We start with a nanobody that sits against an HTH dtxR-type domain-containing protein from Eubacteriales, reaching it with all three CDR loops and a little of its framework.

Here is the target: MELGKSKEDYLKAILILQKKIGNVHSVNVAEYMSVSKASVSVAVKQLRNKGYLVVDESGNLCFSQKGQKLASQVYERYDFLTKLFCQFGVPVEIARKDACLLEHDISNESFERLKCVFA

And here is the starting binder: EVQLVESGGGLVQPGGSLRLSCAASGRTDIIDTMGWFRQAPGKGRELVASIDLSDGSTYYPDSVEGRFTISRDNAKRMVYLQMNSLRAEDTAVYYCAAWSDDIDNIDDGYWGQGTQVTVSS

Co-folded model of the target and the binder:
Amino acid sequence: MELGKSKEDYLKAILILQKKIGNVHSVNVAEYMSVSKASVSVAVKQLRNKGYLVVDESGNLCFSQKGQKLASQVYERYDFLTKLFCQFGVPVEIARKDACLLEHDISNESFERLKCVFA
Amino acid sequence: EVQLVESGGGLVQPGGSLRLSCAASGRTDIIDTMGWFRQAPGKGRELVASIDLSDGSTYYPDSVEGRFTISRDNAKRMVYLQMNSLRAEDTAVYYCAAWSDDIDNIDDGYWGQGTQVTVSS
């Protein structure tokens, strides 16, 4: 897969922020991810160049069709794994942290099997 | 482990030009992006240019857009910063940095020791 873990994390963060606050700017991403402004600027430029993001005239970060698809896929893994851990009694804060770590490392085969069993 | 060594700093007049070089050595196969930062006295580090080593795409903040150009020579494992139309506010220590696309925060990457650029009016 050409787009890596960190760029997928940025897409997921932007999607989550859109759900929470609607209009997302780079400063919101920097605060949410606890990264420098420079880190966000570089990541956003890379995602724009690769066709995943556009920035509108108000400075809002918006997904392309390709970006929406990938962000939604990453978010689905995150959301499902979080809920699964919560079902096993893991506190929600720990469940979110662990889901975030696993979502990039678990194979699609294993993820689909988990969905079949526990969905 | 990645080592970065900057060179090319110095004293230059306003409106002048200077070219910085960064030599990378060690495990450079784990580097996906390289860039230049600067830090003026009493201020934080500021990104001035970056280049994605996979596709060659570049980024510049508005403060240097059109004046600075980052480039690379993969055969020599070198990255360059061409600085034109220099101004007094460009005076700073310039740092070369390198990082993997796997990290979220560039501050966790590899950094050189810095080279001084002074633009005297």

Residues are numbered sequentially along each chain, not by an antibody scheme. Every structure and every effect on binding here is a computed estimate, and none has been tested by experiment.

In CDR3, binder residues Ile103 to Ile106 lie across the target's Ser6, Tyr10, Met33, Val35, Ser39 and Val42. The binder's Thr33 in CDR1 and Asp52 in CDR2 both hydrogen-bond to target Gln46. Also in CDR2, Asp55 forms a salt bridge with target Lys50, and Tyr59 rests on target Ser41 and Lys45. Framework Leu47 meets target Ala38. Each step is made from the best design so far, which we call the baseline.

We begin in CDR3 with I106T. Ile106 packs against target Ser39 and Val42 and has a backbone hydrogen bond with that serine. Predicted binding is greatly reduced, and the model cannot place the binder with confidence. Threonine keeps the branched shape but is smaller and more polar, so it probably covers this patch less well.

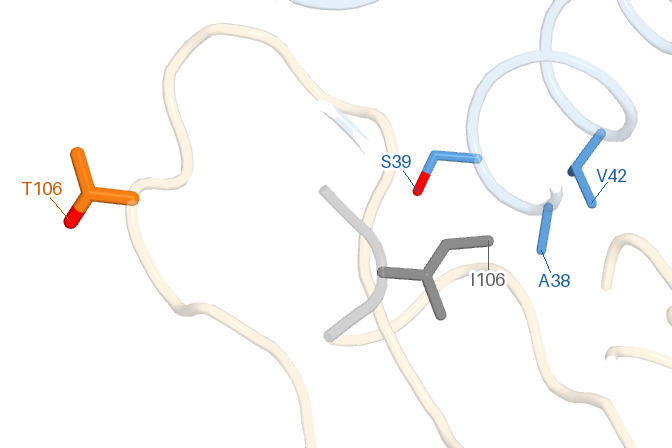
I106T laid onto the baseline pose near target Ala38, Ser39 and Val42, with the old side chain in gray, the new one in orange and target residues in blue. Throughout, dashed lines are the polar contacts of just the one model drawn; the text follows the consensus of the predictions, so the two can differ.

The next step, I106N, puts an amide where the isoleucine meets target Ser39 and Val42. Predicted binding is far weaker, again without a reliable pose. Taken together, the two polar replacements suggest that this spot wants a hydrocarbon side chain.

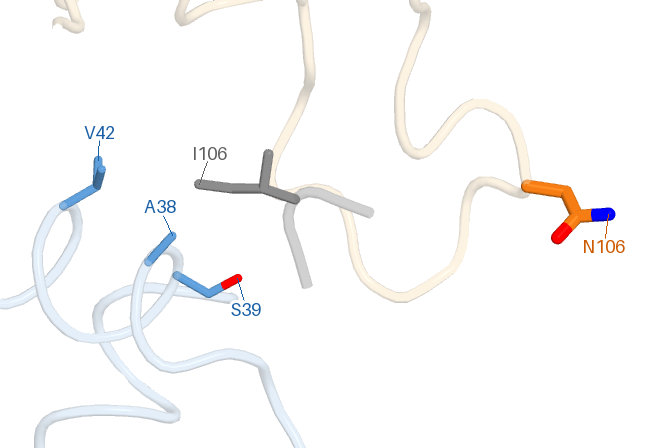
I106N laid onto the baseline pose, beside target Ala38, Ser39 and Val42.

One residue along, D107G removes the side chain of an aspartate that only grazes target Ser36. By the model, this design is much less likely to bind, and no clear arrangement emerges. So faint a contact hardly explains the loss, though glycine may leave the loop too flexible.

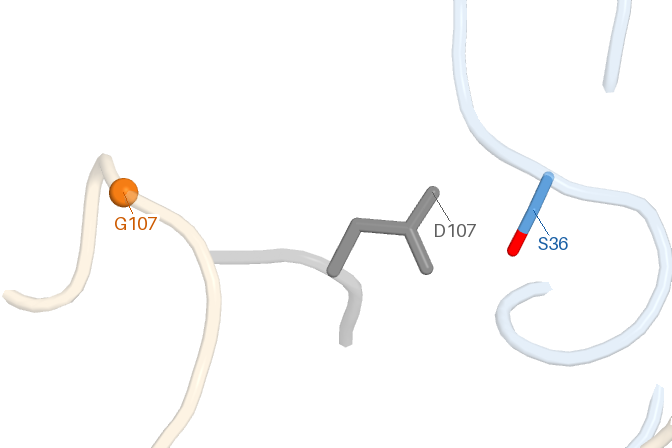
D107G superimposed on the baseline pose, with target Ser36.

With D107Y, the same aspartate at the edge of target Ser36 becomes a large aromatic residue. Predicted binding drops sharply, and the binder's position is uncertain. Removing the side chain and enlarging it both cost a great deal, which hints that aspartate itself supplies something.

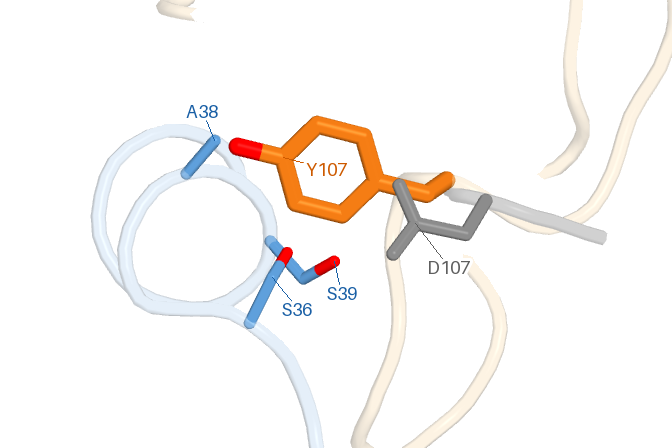
D107Y laid onto the baseline pose, near target Ser36, Ala38 and Ser39.

Now consider D104I, also in CDR3. Asp104 hydrogen-bonds to target Ser6, has a backbone hydrogen bond with Tyr10 and leans on Met33, but it also lies near the negative charge of target Asp9. Predicted binding is much weaker, with no dependable pose. Isoleucine removes the like charge, but its side chain cannot hydrogen-bond, and that may be the greater cost.

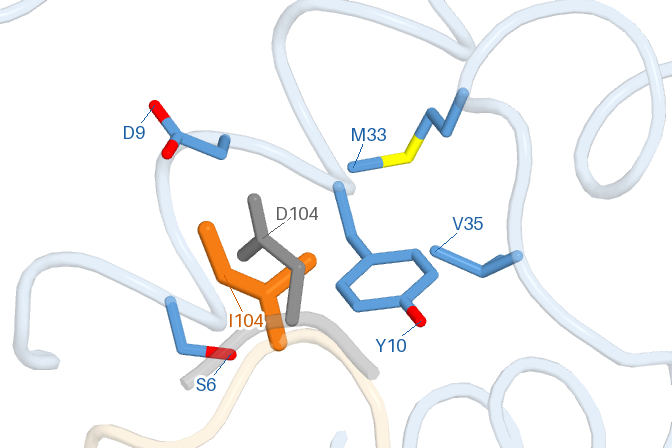
D104I among target Ser6, Asp9, Tyr10, Met33 and Val35.

We return to binder Asp107 and its light touch on target Ser36 with D107S, a small polar substitution. Predicted binding is greatly reduced, and the model settles on no pose. Glycine, tyrosine and serine all lack the carboxylate, so it may support the loop's shape or the binder's charge balance. The contacts alone do not tell us.

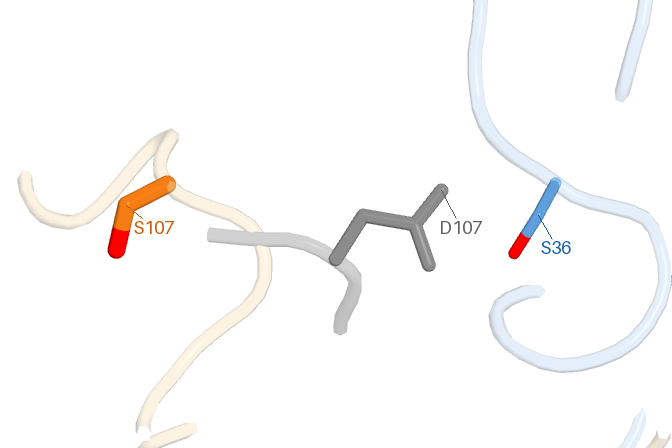
D107S superimposed on the baseline pose, next to target Ser36.

The substitution N105F changes a CDR3 asparagine that lies against target Val35 and hydrogen-bonds to Ser39. The model finds this variant far less likely to bind and cannot position it reliably. A phenyl ring gives up the hydrogen bond and may also be too bulky here.

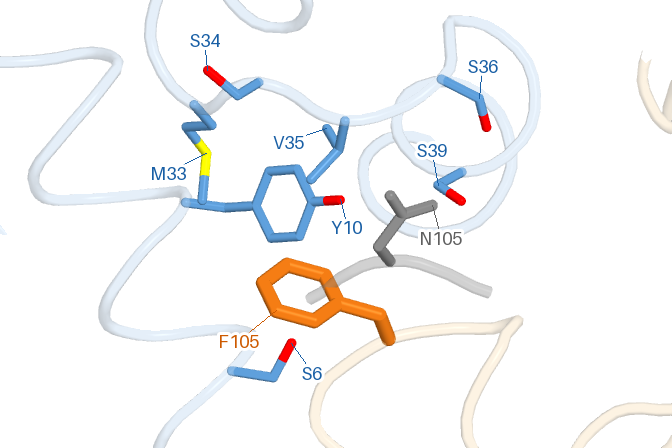
N105F with target Ser6, Tyr10, Met33 to Ser36, and Ser39.

Over in CDR1, D29F replaces an aspartate with no consistent target contact. Predicted binding is far weaker, and there is no trustworthy pose to inspect. The interface offers no explanation, although an indirect effect on loop shape or overall charge is possible.

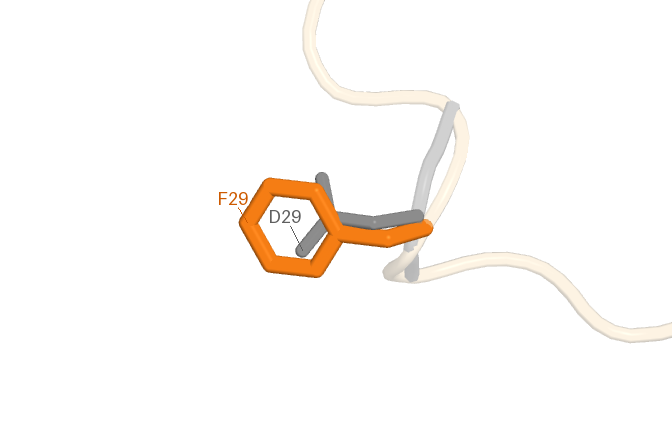
D29F laid onto the baseline pose, with no target residue close enough to draw.

Back in CDR3, N105S shortens the residue that touches target Val35 and bonds to Ser39. Predicted binding is reduced, though less severely than with phenylalanine, and the pose is again uncertain. Serine can still hydrogen-bond, but it may lack asparagine's reach. Our baseline is still the starting design.

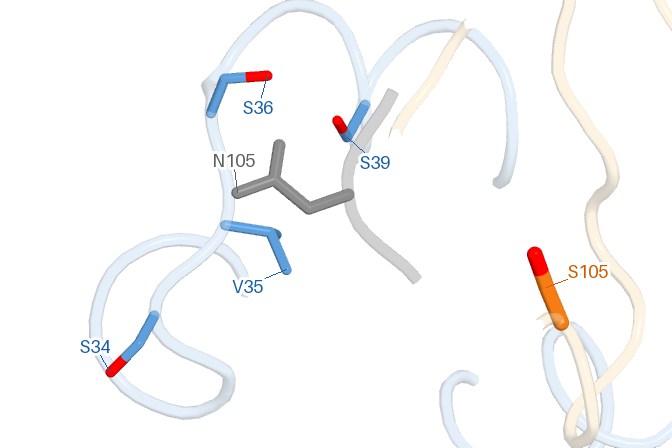
N105S laid onto the baseline pose, beside target Ser34, Val35, Ser36 and Ser39.

In CDR2, D52E adds one methylene to the aspartate that hydrogen-bonds to target Gln46. Predicted binding is improved. Glu52 keeps that bond, packs against Gln46 and forms a salt bridge with target Lys50, while binder Trp99 comes to rest on target Val42. The longer side chain probably carries the same charge to a more useful place. D52E joins the baseline.

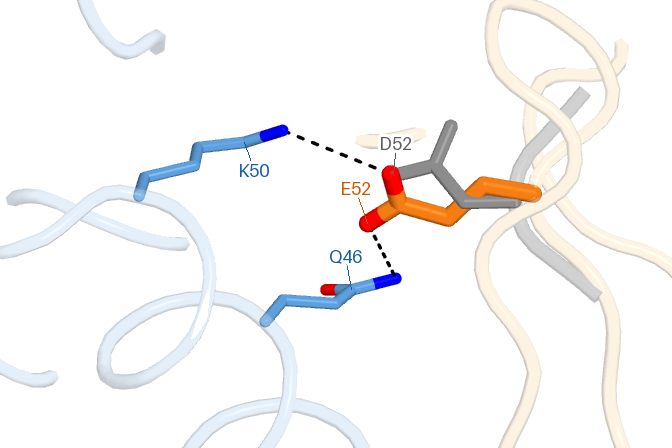
D52E with target Gln46 and Lys50.

The next step combines three CDR3 substitutions: D101F, D104G and N105D. Asp101 has a backbone-to-backbone hydrogen bond with target Ser6 and a salt bridge with Lys7. Asp104 contacts target Ser6, Asp9, Tyr10 and Met33, and Asn105 contacts target Val35 and Ser39. Predicted binding is greatly reduced, leaving no convincing pose. Several polar contacts are put at risk together, so we cannot assign the loss to any one change.

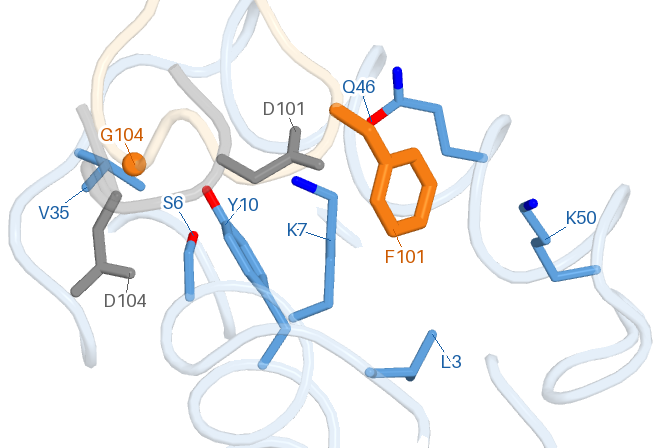
D104G and D101F, with target residues including Ser6, Lys7, Tyr10 and Val35.

With S57N, we change a CDR2 serine that just brushes target Asn49. Predicted binding is essentially unchanged. Asn57 touches that residue just as lightly, while binder Thr33 loses its bond to target Gln46 and binder Asp104 stops packing against target Asp9. The amide seems to add nothing useful, and the baseline keeps serine.

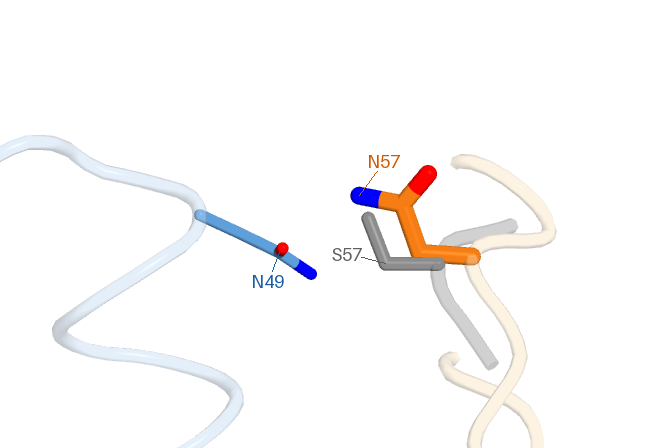
S57N beside target Asn49.

Nearby, D55F replaces an aspartate that, in the current baseline, makes only glancing contact with target Lys50. The design is much less likely to bind, by the model, and its placement is unresolved. A negative charge near that lysine may help even without close contact, or the loop may accommodate an aromatic ring poorly.

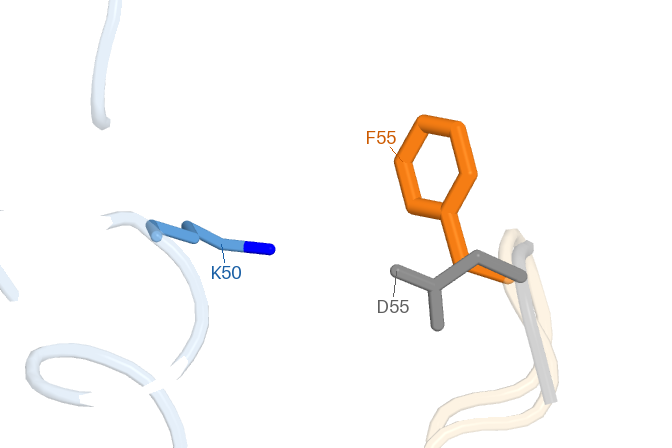
D55F superimposed on the baseline pose, near target Lys50.

Next is D104N, which turns an acid into its amide. Binder Asp104 bonds with target Ser6 and Tyr10 and packs against Met33 and the like-charged Asp9. Predicted binding is stronger. Asn104 keeps both bonds, now hydrogen-bonds to Asp9 as well, and packs against Ser6, Tyr10 and Met33. The likely reason is that a repulsion becomes an attraction with almost no change in shape. Isoleucine also removes the charge, but offers no side-chain donor. We carry D104N forward alongside D52E.

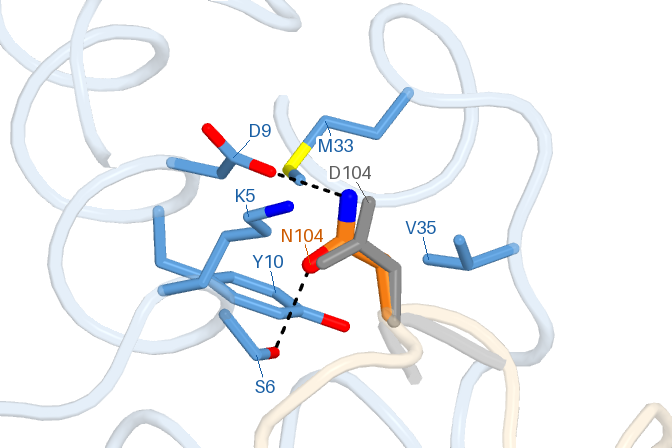
D104N among target Lys5, Ser6, Asp9, Tyr10, Met33 and Val35.

Now S57P, Y59F and D101N come together. In CDR2, Ser57 grazes target Asn49 and Tyr59 lies on target Ser41 and Lys45. In CDR3, Asp101 bonds to the backbone of target Ser6 and pairs with Lys7. Predicted binding is far weaker, and the binder adopts a different pose. Pro57 has no stable contact, Phe59 sits on target Gln65, Gln68 and Lys69, and Asn101 skims target Asn49 to Gly51, Gln65 and Lys66. A constrained backbone or a lost charge could contribute, but this step does not separate them.

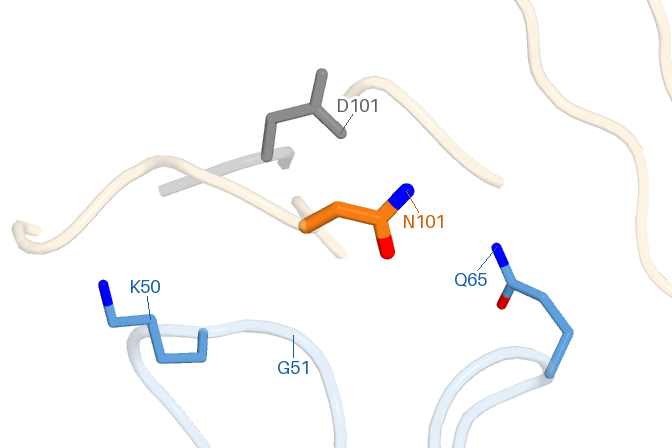
D101N with the old binder laid onto the new pose, near target Lys50, Gly51 and Gln65.

Another combination is S50K, D55R and I106V. In the binder's CDR2, Ser50 lightly touches target Val42 and Asp55 lightly touches target Lys50, while Ile106 in CDR3 holds its contacts with target Ser39 and Val42. Predicted binding is much reduced, and the model cannot seat the binder securely. New positive charges facing a lysine-bearing helix may be unfavorable, as may the smaller valine, but their effects are not isolated.

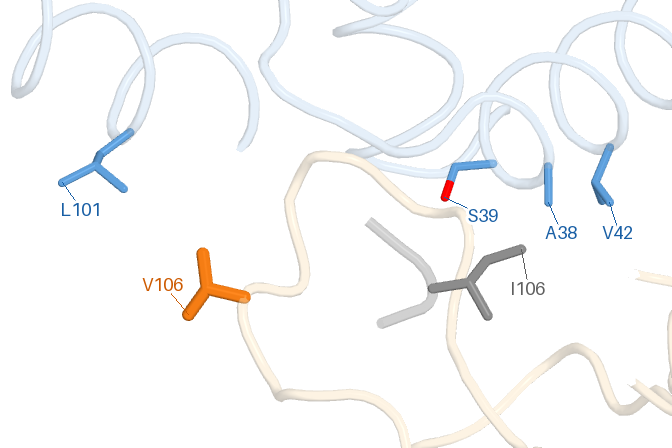
I106V laid onto the baseline pose, with target Ala38, Ser39, Val42 and Leu101.

Then we have M34V, W99M and D102T. Met34 in CDR1 has no persistent target contact. In CDR3, Trp99 by now only grazes target Val42, and Asp102 just reaches target Lys5. Predicted binding is improved, and all three enter the baseline. Neither Val34 nor Met99 contacts the target steadily, but Thr102 packs against Lys5. Binder Asp32 gains a salt bridge to target Lys7 as Asp101 loses its own, and Asp101 adds a backbone-to-backbone bond with target Lys5. Binder Ile106 no longer packs against target Val42. The loop may be settling more closely around Lys5, though no single substitution can take the credit.

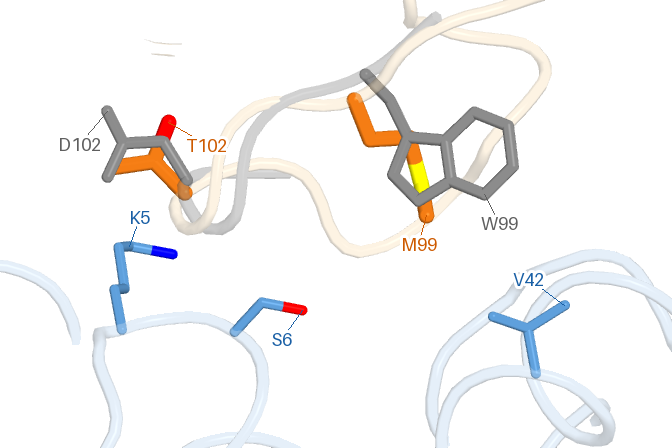
D102T and W99M with target Lys5, Ser6 and Val42.

That gives us the best design overall, with far stronger predicted binding than the start. It carries M34V, D52E, W99M, D102T and D104N.

Here is its sequence: EVQLVESGGGLVQPGGSLRLSCAASGRTDIIDTVGWFRQAPGKGRELVASIELSDGSTYYPDSVEGRFTISRDNAKRMVYLQMNSLRAEDTAVYYCAAMSDTINNIDDGYWGQGTQVTVSS

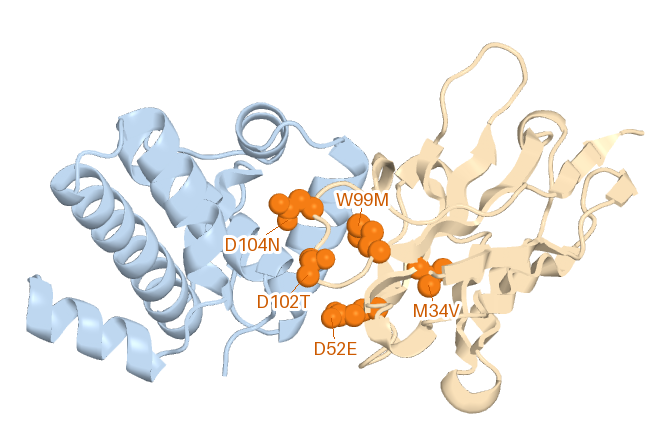
The whole final complex, with the target in pale blue, the binder in pale orange and the side chains that differ from the start as orange spheres.

So what does this target want from a binder? The predictions favor an interface carried by CDR3 residues 101 to 106, with backbone hydrogen bonds at target Lys5 and Ser6. At binder position 104 they favor a neutral amide that can bond to target Ser6 and Asp9. At 105 they favor asparagine, which reaches target Val35, Ser39 and the backbone of Ser36, and at 106 isoleucine against target Ser39.

Around that loop, the predictions favor acidic side chains facing the target's lysines. In the final model, binder Asp32 pairs with Lys7, Asp55 with Lys50, and the longer Glu52 with both. Binder Thr33 and Ser57 hydrogen-bond to target Gln46 and Asn49, respectively. Further packing comes from binder Tyr59 on target Ser41 and Lys45, Ser50 on target Val42, and framework Phe37 and Leu47 on target Ala38.

The predictions argue against an acid or isoleucine at binder position 104, a much larger or smaller residue at 105, and polar residues at 106. They also favor keeping the binder's Asp29, Asp55 and Asp107, since replacing these aspartates is costly in the model even when they scarcely touch the target, or do not touch it at all.